# Minibinder variants against a DsrE family protein

The target is a DsrE family protein from Micrococcales.

Target sequence: MSEQNKIAVVIYEPASGDISRVYRGLKTAAEFVEAGDDVAIVFDGSGVEALAALTDTSNPLHALLTSLKDDVRGACAYCATGHKVKDQLVAGGWPLLDQAAGEASIRDLVNEGRQVLNY

Starting binder sequence: SLADELIEMFTPLLIKALKEHDVEALLQTIGGILIELDKMSMEEAEEFVRRFEVVYRRYLAENGIDSGNADFVPGVLQDHLVLLRKERAAAQ

Backbone model:
Amino acid sequence: MSEQNKIAVVIYEPASGDISRVYRGLKTAAEFVEAGDDVAIVFDGSGVEALAALTDTSNPLHALLTSLKDDVRGACAYCATGHKVKDQLVAGGWPLLDQAAGEASIRDLVNEGRQVLNY
Amino acid sequence: SLADELIEMFTPLLIKALKEHDVEALLQTIGGILIELDKMSMEEAEEFVRRFEVVYRRYLAENGIDSGNADFVPGVLQDHLVLLRKERAAAQ
């Protein structure tokens, strides 16, 4: 009960896909954060589009994203370029991750001792 | 009532967006509901969400909708009530 979990929530689901999966991933992250656990959120692959869409203040999931701002590690840099959302993410203040030859490193999350939950 | 009018306005739009798999329309409609909640007293907003969920789930059943996108709508509205409660308490 008193031990801290260490988790990563990695979101792959695009904004135009099953948006409920993006919601579930962020709600799961919020549950762990509220419990005092160590949470890292990463937007990878097409999920960089979800981060860009949710950064828009008119998006109904924006408040949920904002509540987790300090727990978002960032978005895959290569993916952000390929999905044409790089400028949006930089303007929103989101770190771009490139540790794995220009991509976000999932291996780093595992090496940190995290359980990795994929959405 | 105003609450009934809003529910009857928004619910068909949500159902249409779900049937058509139109994520943009779905999110836009949810966003519209949240804007209306911001205008209500806390008591009115809580009652609105409770009544909305009853009507919404009835429409889902009547239209045979069993979509993952449908499941999170009541959750987003409830999350917004929590946010409103916190913001208004902090402003006092």

All structures and binding outcomes here are computed predictions, and none is measured.

## Binder helices 2 and 4

The mutant carrying G31F and N69L is predicted to lose binding strength against the starting sequence, which remains the working design. Binder Gly31 grazes target Pro60, whereas Phe31 rests against target Ser58. Binder Asn69 hydrogen-bonds to the backbone of target Ile19 and Ser20, which the leucine side chain cannot do. Although binder Phe72 gains contact with target Leu61, either edit could explain the loss.

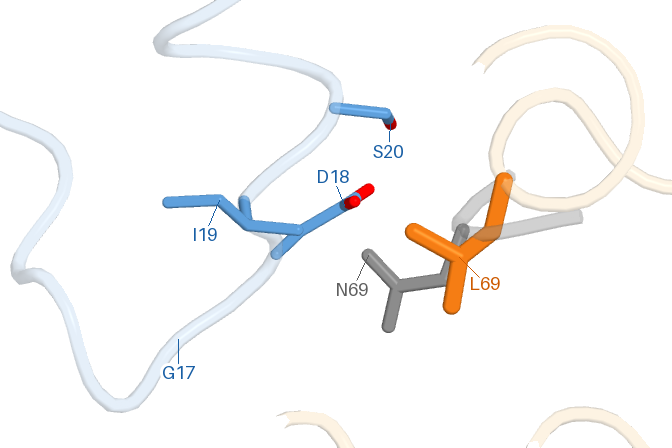
N69L beside target Asp18, Ile19 and Ser20, with the old side chain gray, the new one orange and target residues blue. The close-ups each come from a single predicted structure, whose polar contacts are dashed; some don't hold up in repeat predictions, and the text doesn't count them.

L27N is annotated as strongly affinity-reducing in the prediction. Leu27, on binder helix 2, lies against Pro60 in a target loop; with asparagine, the binder cannot be placed reliably. A polar amide is probably a poor partner for the nonpolar proline ring.

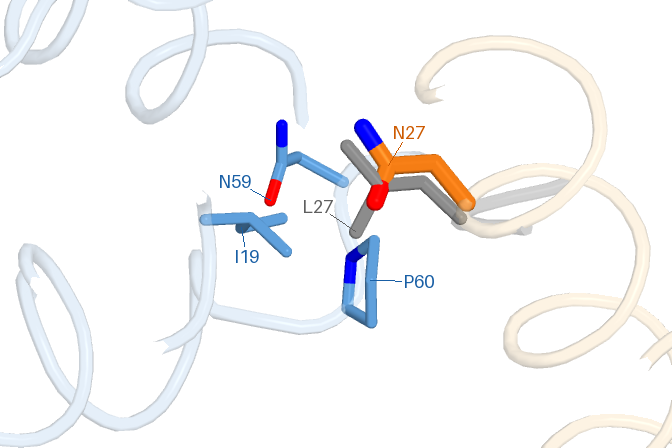
L27N beside target Ile19, Asn59 and Pro60.

In the presence of N69T and F72H, modelled binding appears greatly diminished. On binder helix 4, Asn69 bonds to the target backbone and Phe72 covers target Ile19, Ser20 and Tyr23. The mutant has no dependable bound arrangement. Histidine may be too polar for this patch, but its effect cannot be separated from threonine's.

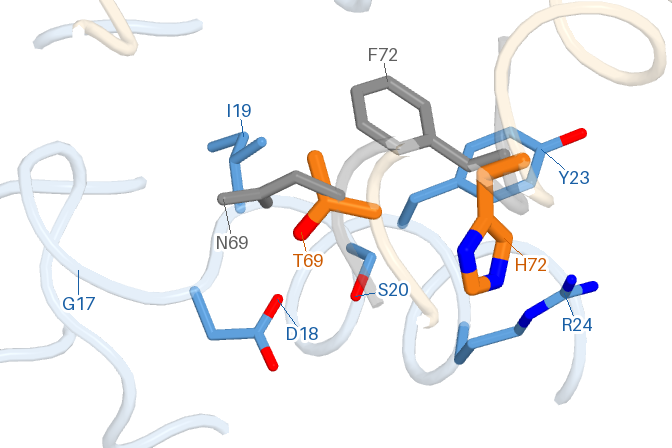
F72H and N69T, laid onto the earlier design's pose, near target Ile19, Ser20 and Tyr23.

If G31Q is made, binding is expected to be better, and the edit joins the working design. Where binder Gly31 only brushes target Pro60, glutamine fits against both Ser58 and Pro60. The added side chain plausibly fills space beside this partly polar loop.

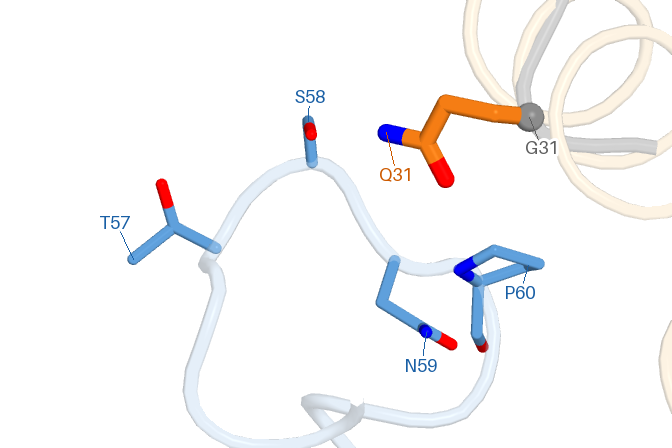
G31Q beside target Ser58, Asn59 and Pro60.

Relative to the working design, F72W is predicted to bind worse. Tryptophan meets the same target residues as phenylalanine, Ile19, Ser20 and Tyr23, so the contacts alone do not explain the decline. Its larger, rigid ring may fit less comfortably against the target helix.

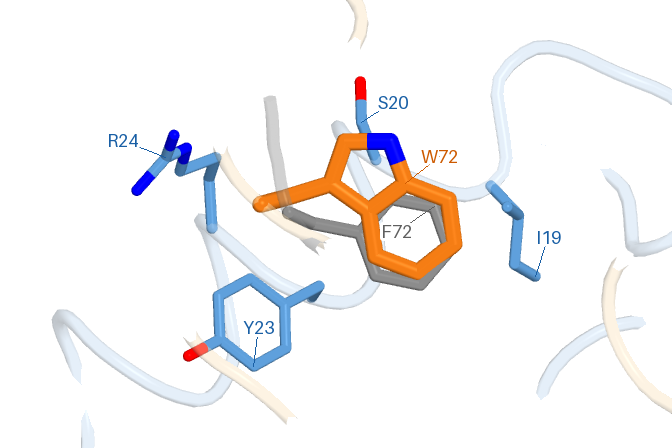
F72W beside target Ile19, Ser20 and Tyr23.

## Binder helix 3 and the contacts around target Pro60 and Ser20

Per the model, R51K and A61R together probably do not alter affinity, and neither is kept. Both positions lie on binder helix 3 and make no lasting contact with the target before or after the edits.

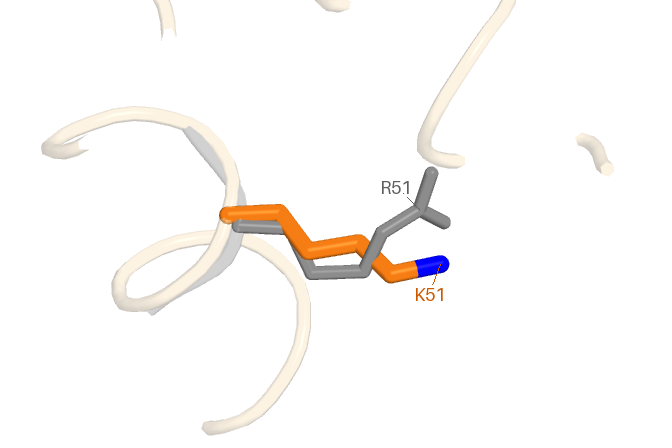
R51K, with no target residue close enough to draw.

The interaction made by the mutant with I30W and N69Q loses much of its predicted strength. Binder Trp30 keeps isoleucine's contact with target Pro60, but Gln69 gives up the backbone hydrogen bonds. Binder Val23 leaves target Ile19, and binder Gln31 leaves target Ser58 and Pro60. Meanwhile binder Val76, Asp79 and Leu83 reach target Pro60, Leu64 and Ala63, respectively. This suggests that the binder shifts, perhaps to accommodate the bulky tryptophan.

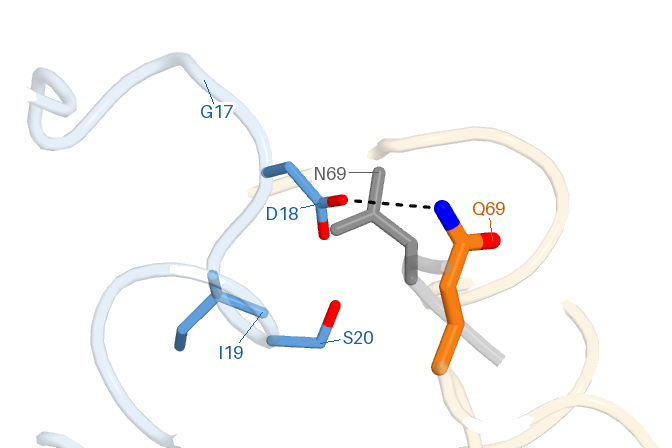
N69Q beside target Asp18, Ile19 and Ser20.

The computed annotation for L27Y with N69T is strongly affinity-reducing. The edits alter both binder Leu27's contact with target Pro60 and binder Asn69's backbone-bonding amide. No trustworthy placement emerges, so the loss cannot be traced to either contact.

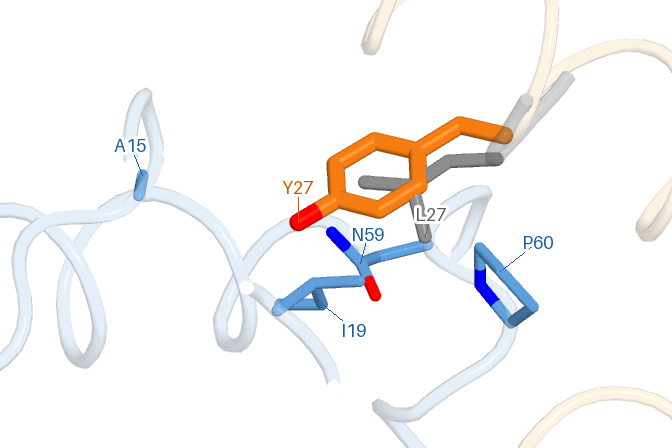
L27Y beside target Ala15, Ile19 and Pro60.

With L27G present, predicted binding appears sharply diminished, and the binder's position is again uncertain. Glycine removes the side chain that meets target Pro60 and may also loosen binder helix 2. Together with L27N, this points to a need for a nonpolar side chain here.

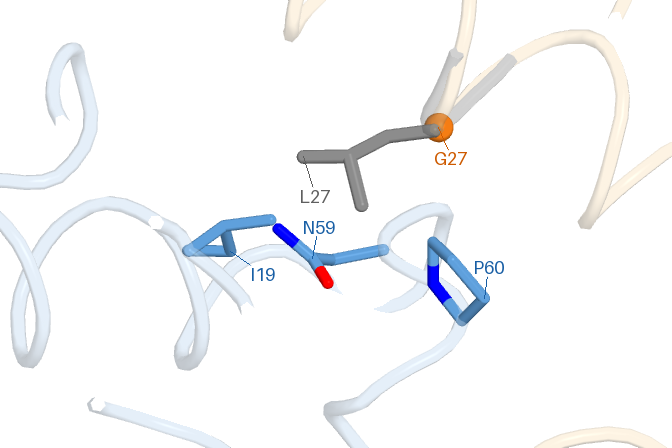
L27G, laid onto the earlier design's pose, near target Ile19, Asn59 and Pro60.

If G68E is made, modelled binding is likely to be comparable, and glycine stays. The backbone hydrogen bond from binder Gly68 to target Ser20 gives way to glancing contacts with target Ser20 and Arg24. That bond therefore seems dispensable, and the glutamate forms no salt bridge in its place.

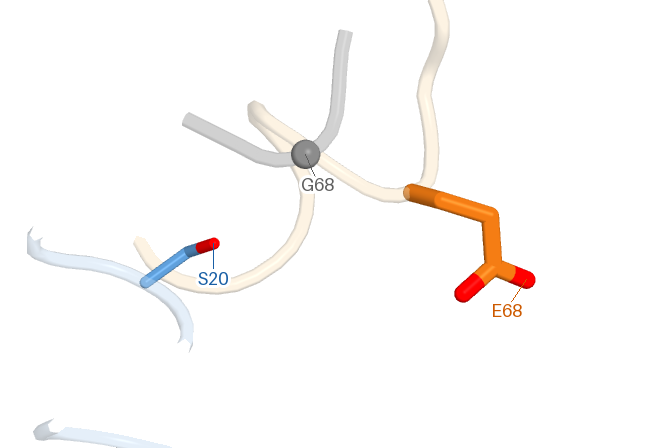
G68E beside target Ser20.

Relative to the working design, A61R alone is predicted to bind about the same and is not retained. Neither alanine nor arginine engages the target steadily from this helix 3 position, in agreement with the earlier paired mutant.

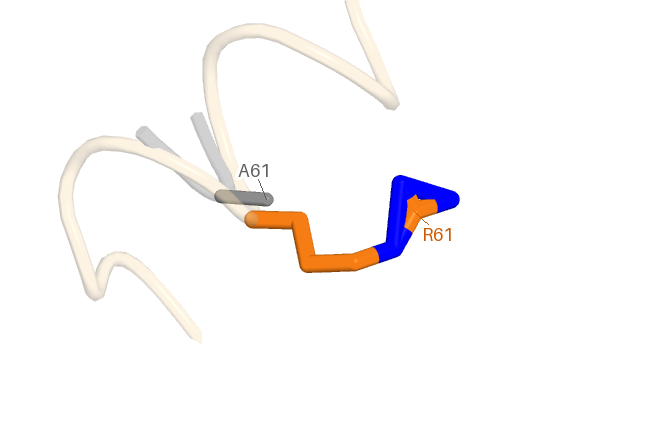
A61R, with no target residue near enough to show.

Per the model, G68D with N69Q probably leaves affinity unchanged, and the working design stands. Binder Asp68 only skims target Ser20, while Gln69 trades asparagine's Asp18 contact and backbone hydrogen bonds for faint contacts along target Gly17 to Ser20. Because N69Q is tolerated here, I30W becomes the likelier cause of the earlier large loss, although it is never tested alone.

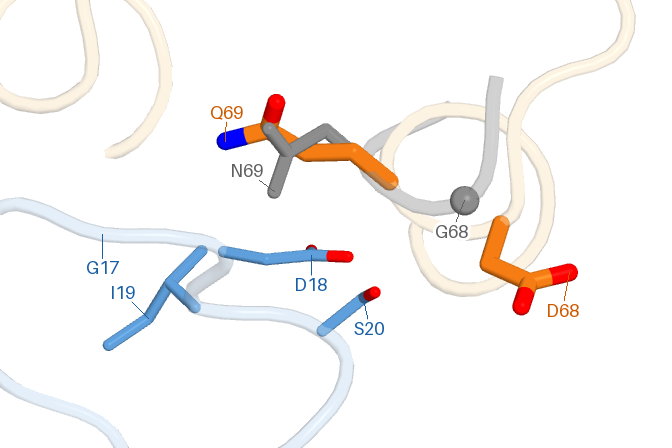
N69Q and G68D beside target Gly17, Asp18, Ile19 and Ser20.

The L27Y mutant's predicted interaction loses a great deal of strength against the working design. Tyrosine reaches target Ile19 and Asn59 as well as Pro60, but binder Gln31 loses its own contact with that proline. The large, hydroxyl-bearing ring may crowd the loop, so touching more residues need not mean a better fit.

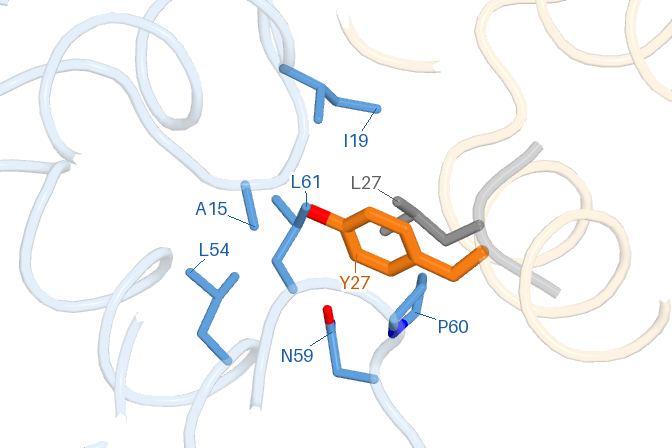
L27Y beside target Ile19, Asn59, Pro60 and Leu61.

I30M with N69Y is annotated as affinity-neutral in the prediction and is not carried forward. Binder Met30 preserves the contact with target Pro60, and Tyr69 stays against target Asp18 without the backbone hydrogen bonds. Binder Val76 also picks up target Leu61. Either those bonds contribute little or the new packing offsets their loss.

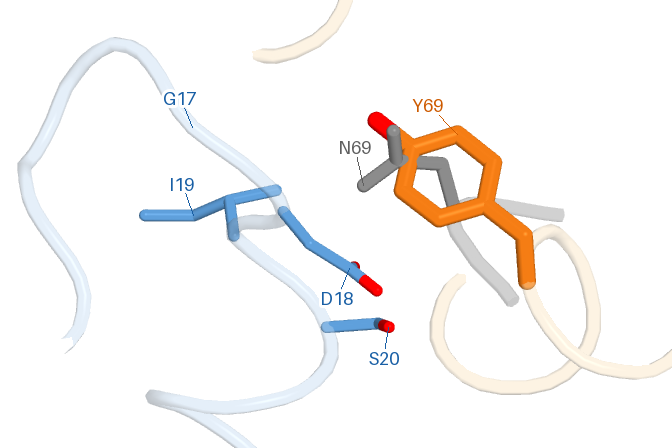
N69Y beside target Asp18, Ile19 and Ser20.

## The target's Ile19 and Tyr23 surface, and binder helix 1

In the presence of F72V, computed binding appears enhanced, and the edit joins G31Q in the working design. Valine meets target Ile19, Ser20 and Tyr23 just as phenylalanine does, so no new contact explains the gain. Taken with F72W, the result suggests that a bulky aromatic ring fits this site less well than an aliphatic group.

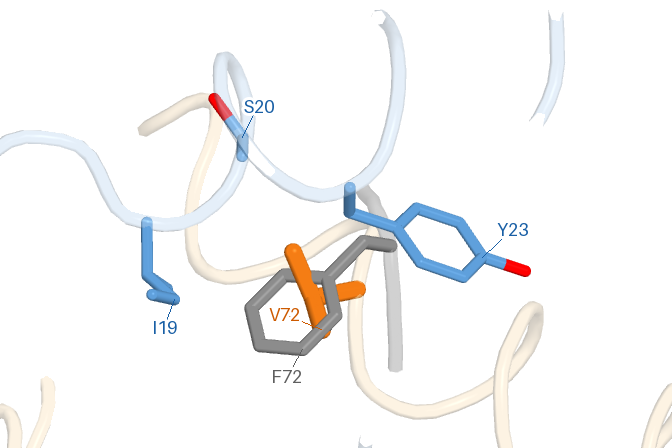
F72V beside target Ile19, Ser20 and Tyr23.

If L27M is made, binding is expected to be comparable, and leucine remains. Methionine keeps the contact with target Pro60 and extends to target Ile19 and Leu61 without evident benefit. Unlike asparagine, glycine and tyrosine, it resembles leucine in both size and nonpolar character, which probably explains the tolerance.

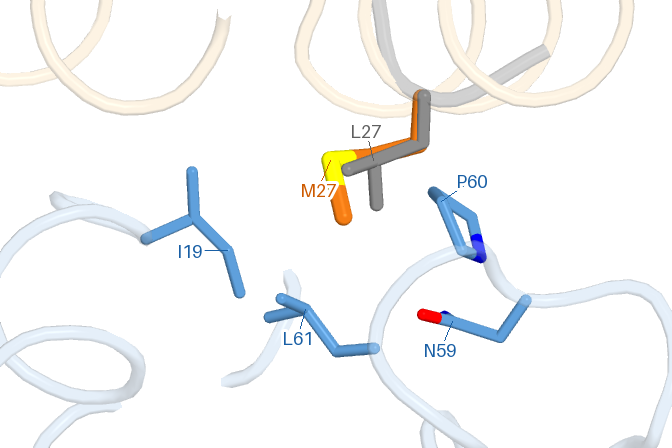
L27M beside target Ile19, Pro60 and Leu61.

Relative to the working design, T11S probably binds the same in the model and is left out. Neither side chain makes a persistent target contact from binder helix 1. Binder Leu27 gains a contact with target Ile19, with no apparent effect.

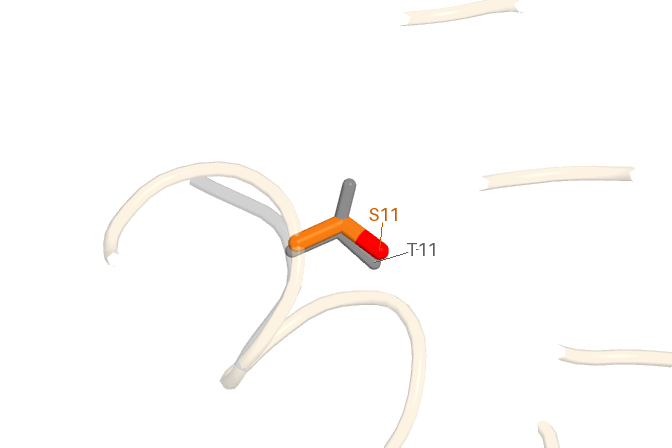
T11S, with no target residue within drawing range.

Per the model, V72M with G75D probably boosts affinity, and both edits enter the working design. Binder Met72 retains valine's contacts and adds target Leu61, perhaps because its flexible chain offers reach without a ring's width. Binder Asp75 replaces glycine's backbone hydrogen bond to target Tyr23 with packing against that residue and a salt bridge to target Arg24. Binder Leu27 and Val76 also gain target Ile19 and Leu61, respectively. Nonpolar packing and charge pairing may both help, but neither edit is isolated.

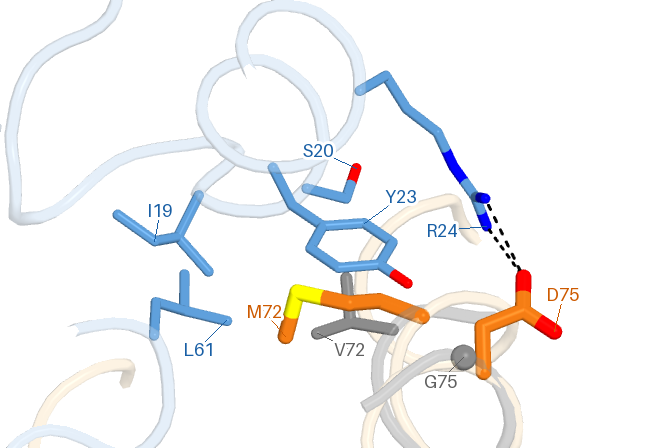
V72M and G75D beside target Ile19, Tyr23, Arg24 and Leu61.

## The interface as a whole

The best design overall carries G31Q, F72M and G75D relative to the start. It is predicted to bind far better than the start, with a confidently modelled interface.

Final binder sequence: SLADELIEMFTPLLIKALKEHDVEALLQTIQGILIELDKMSMEEAEEFVRRFEVVYRRYLAENGIDSGNADMVPDVLQDHLVLLRKERAAAQ

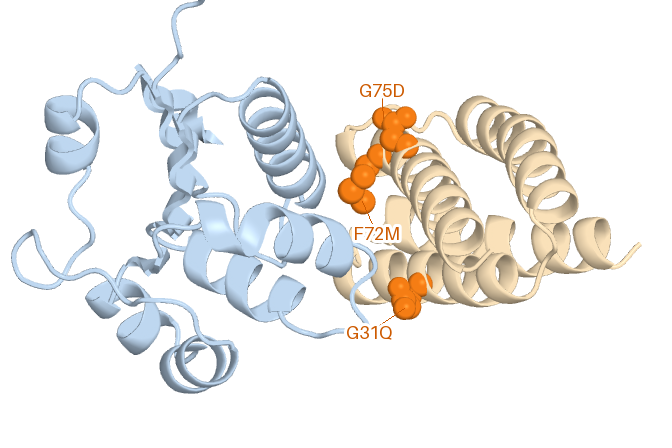
The whole final complex, with the target pale blue, the binder pale orange and side chains that differ from the start as orange spheres.

On binder helix 2, the predictions favor nonpolar Leu27, Ile30 and Leu34 around target Pro60, with Gln31 spanning target Ser58 and Pro60 and Val23 meeting target Ser16 and Ile19. Position 27 calls for leucine or methionine; asparagine, glycine and tyrosine are best avoided there, as is probably tryptophan at position 30.

On binder helix 4, they favor a nonaromatic, nonpolar residue at position 72 against target Ile19, Ser20 and Tyr23: valine, or better still methionine paired with an Asp75 facing target Arg24. Tryptophan is disfavored at position 72. Binder Val76 covers target Tyr23 and Leu61, while binder Asp79 hydrogen-bonds to target Tyr23 and forms a salt bridge with target Lys27, though neither position is varied. Binder Asn69 bonds to the target backbone, yet some mutants lose those bonds at no predicted cost. The edits away from the interface, on helices 1 and 3, offer no predicted gain.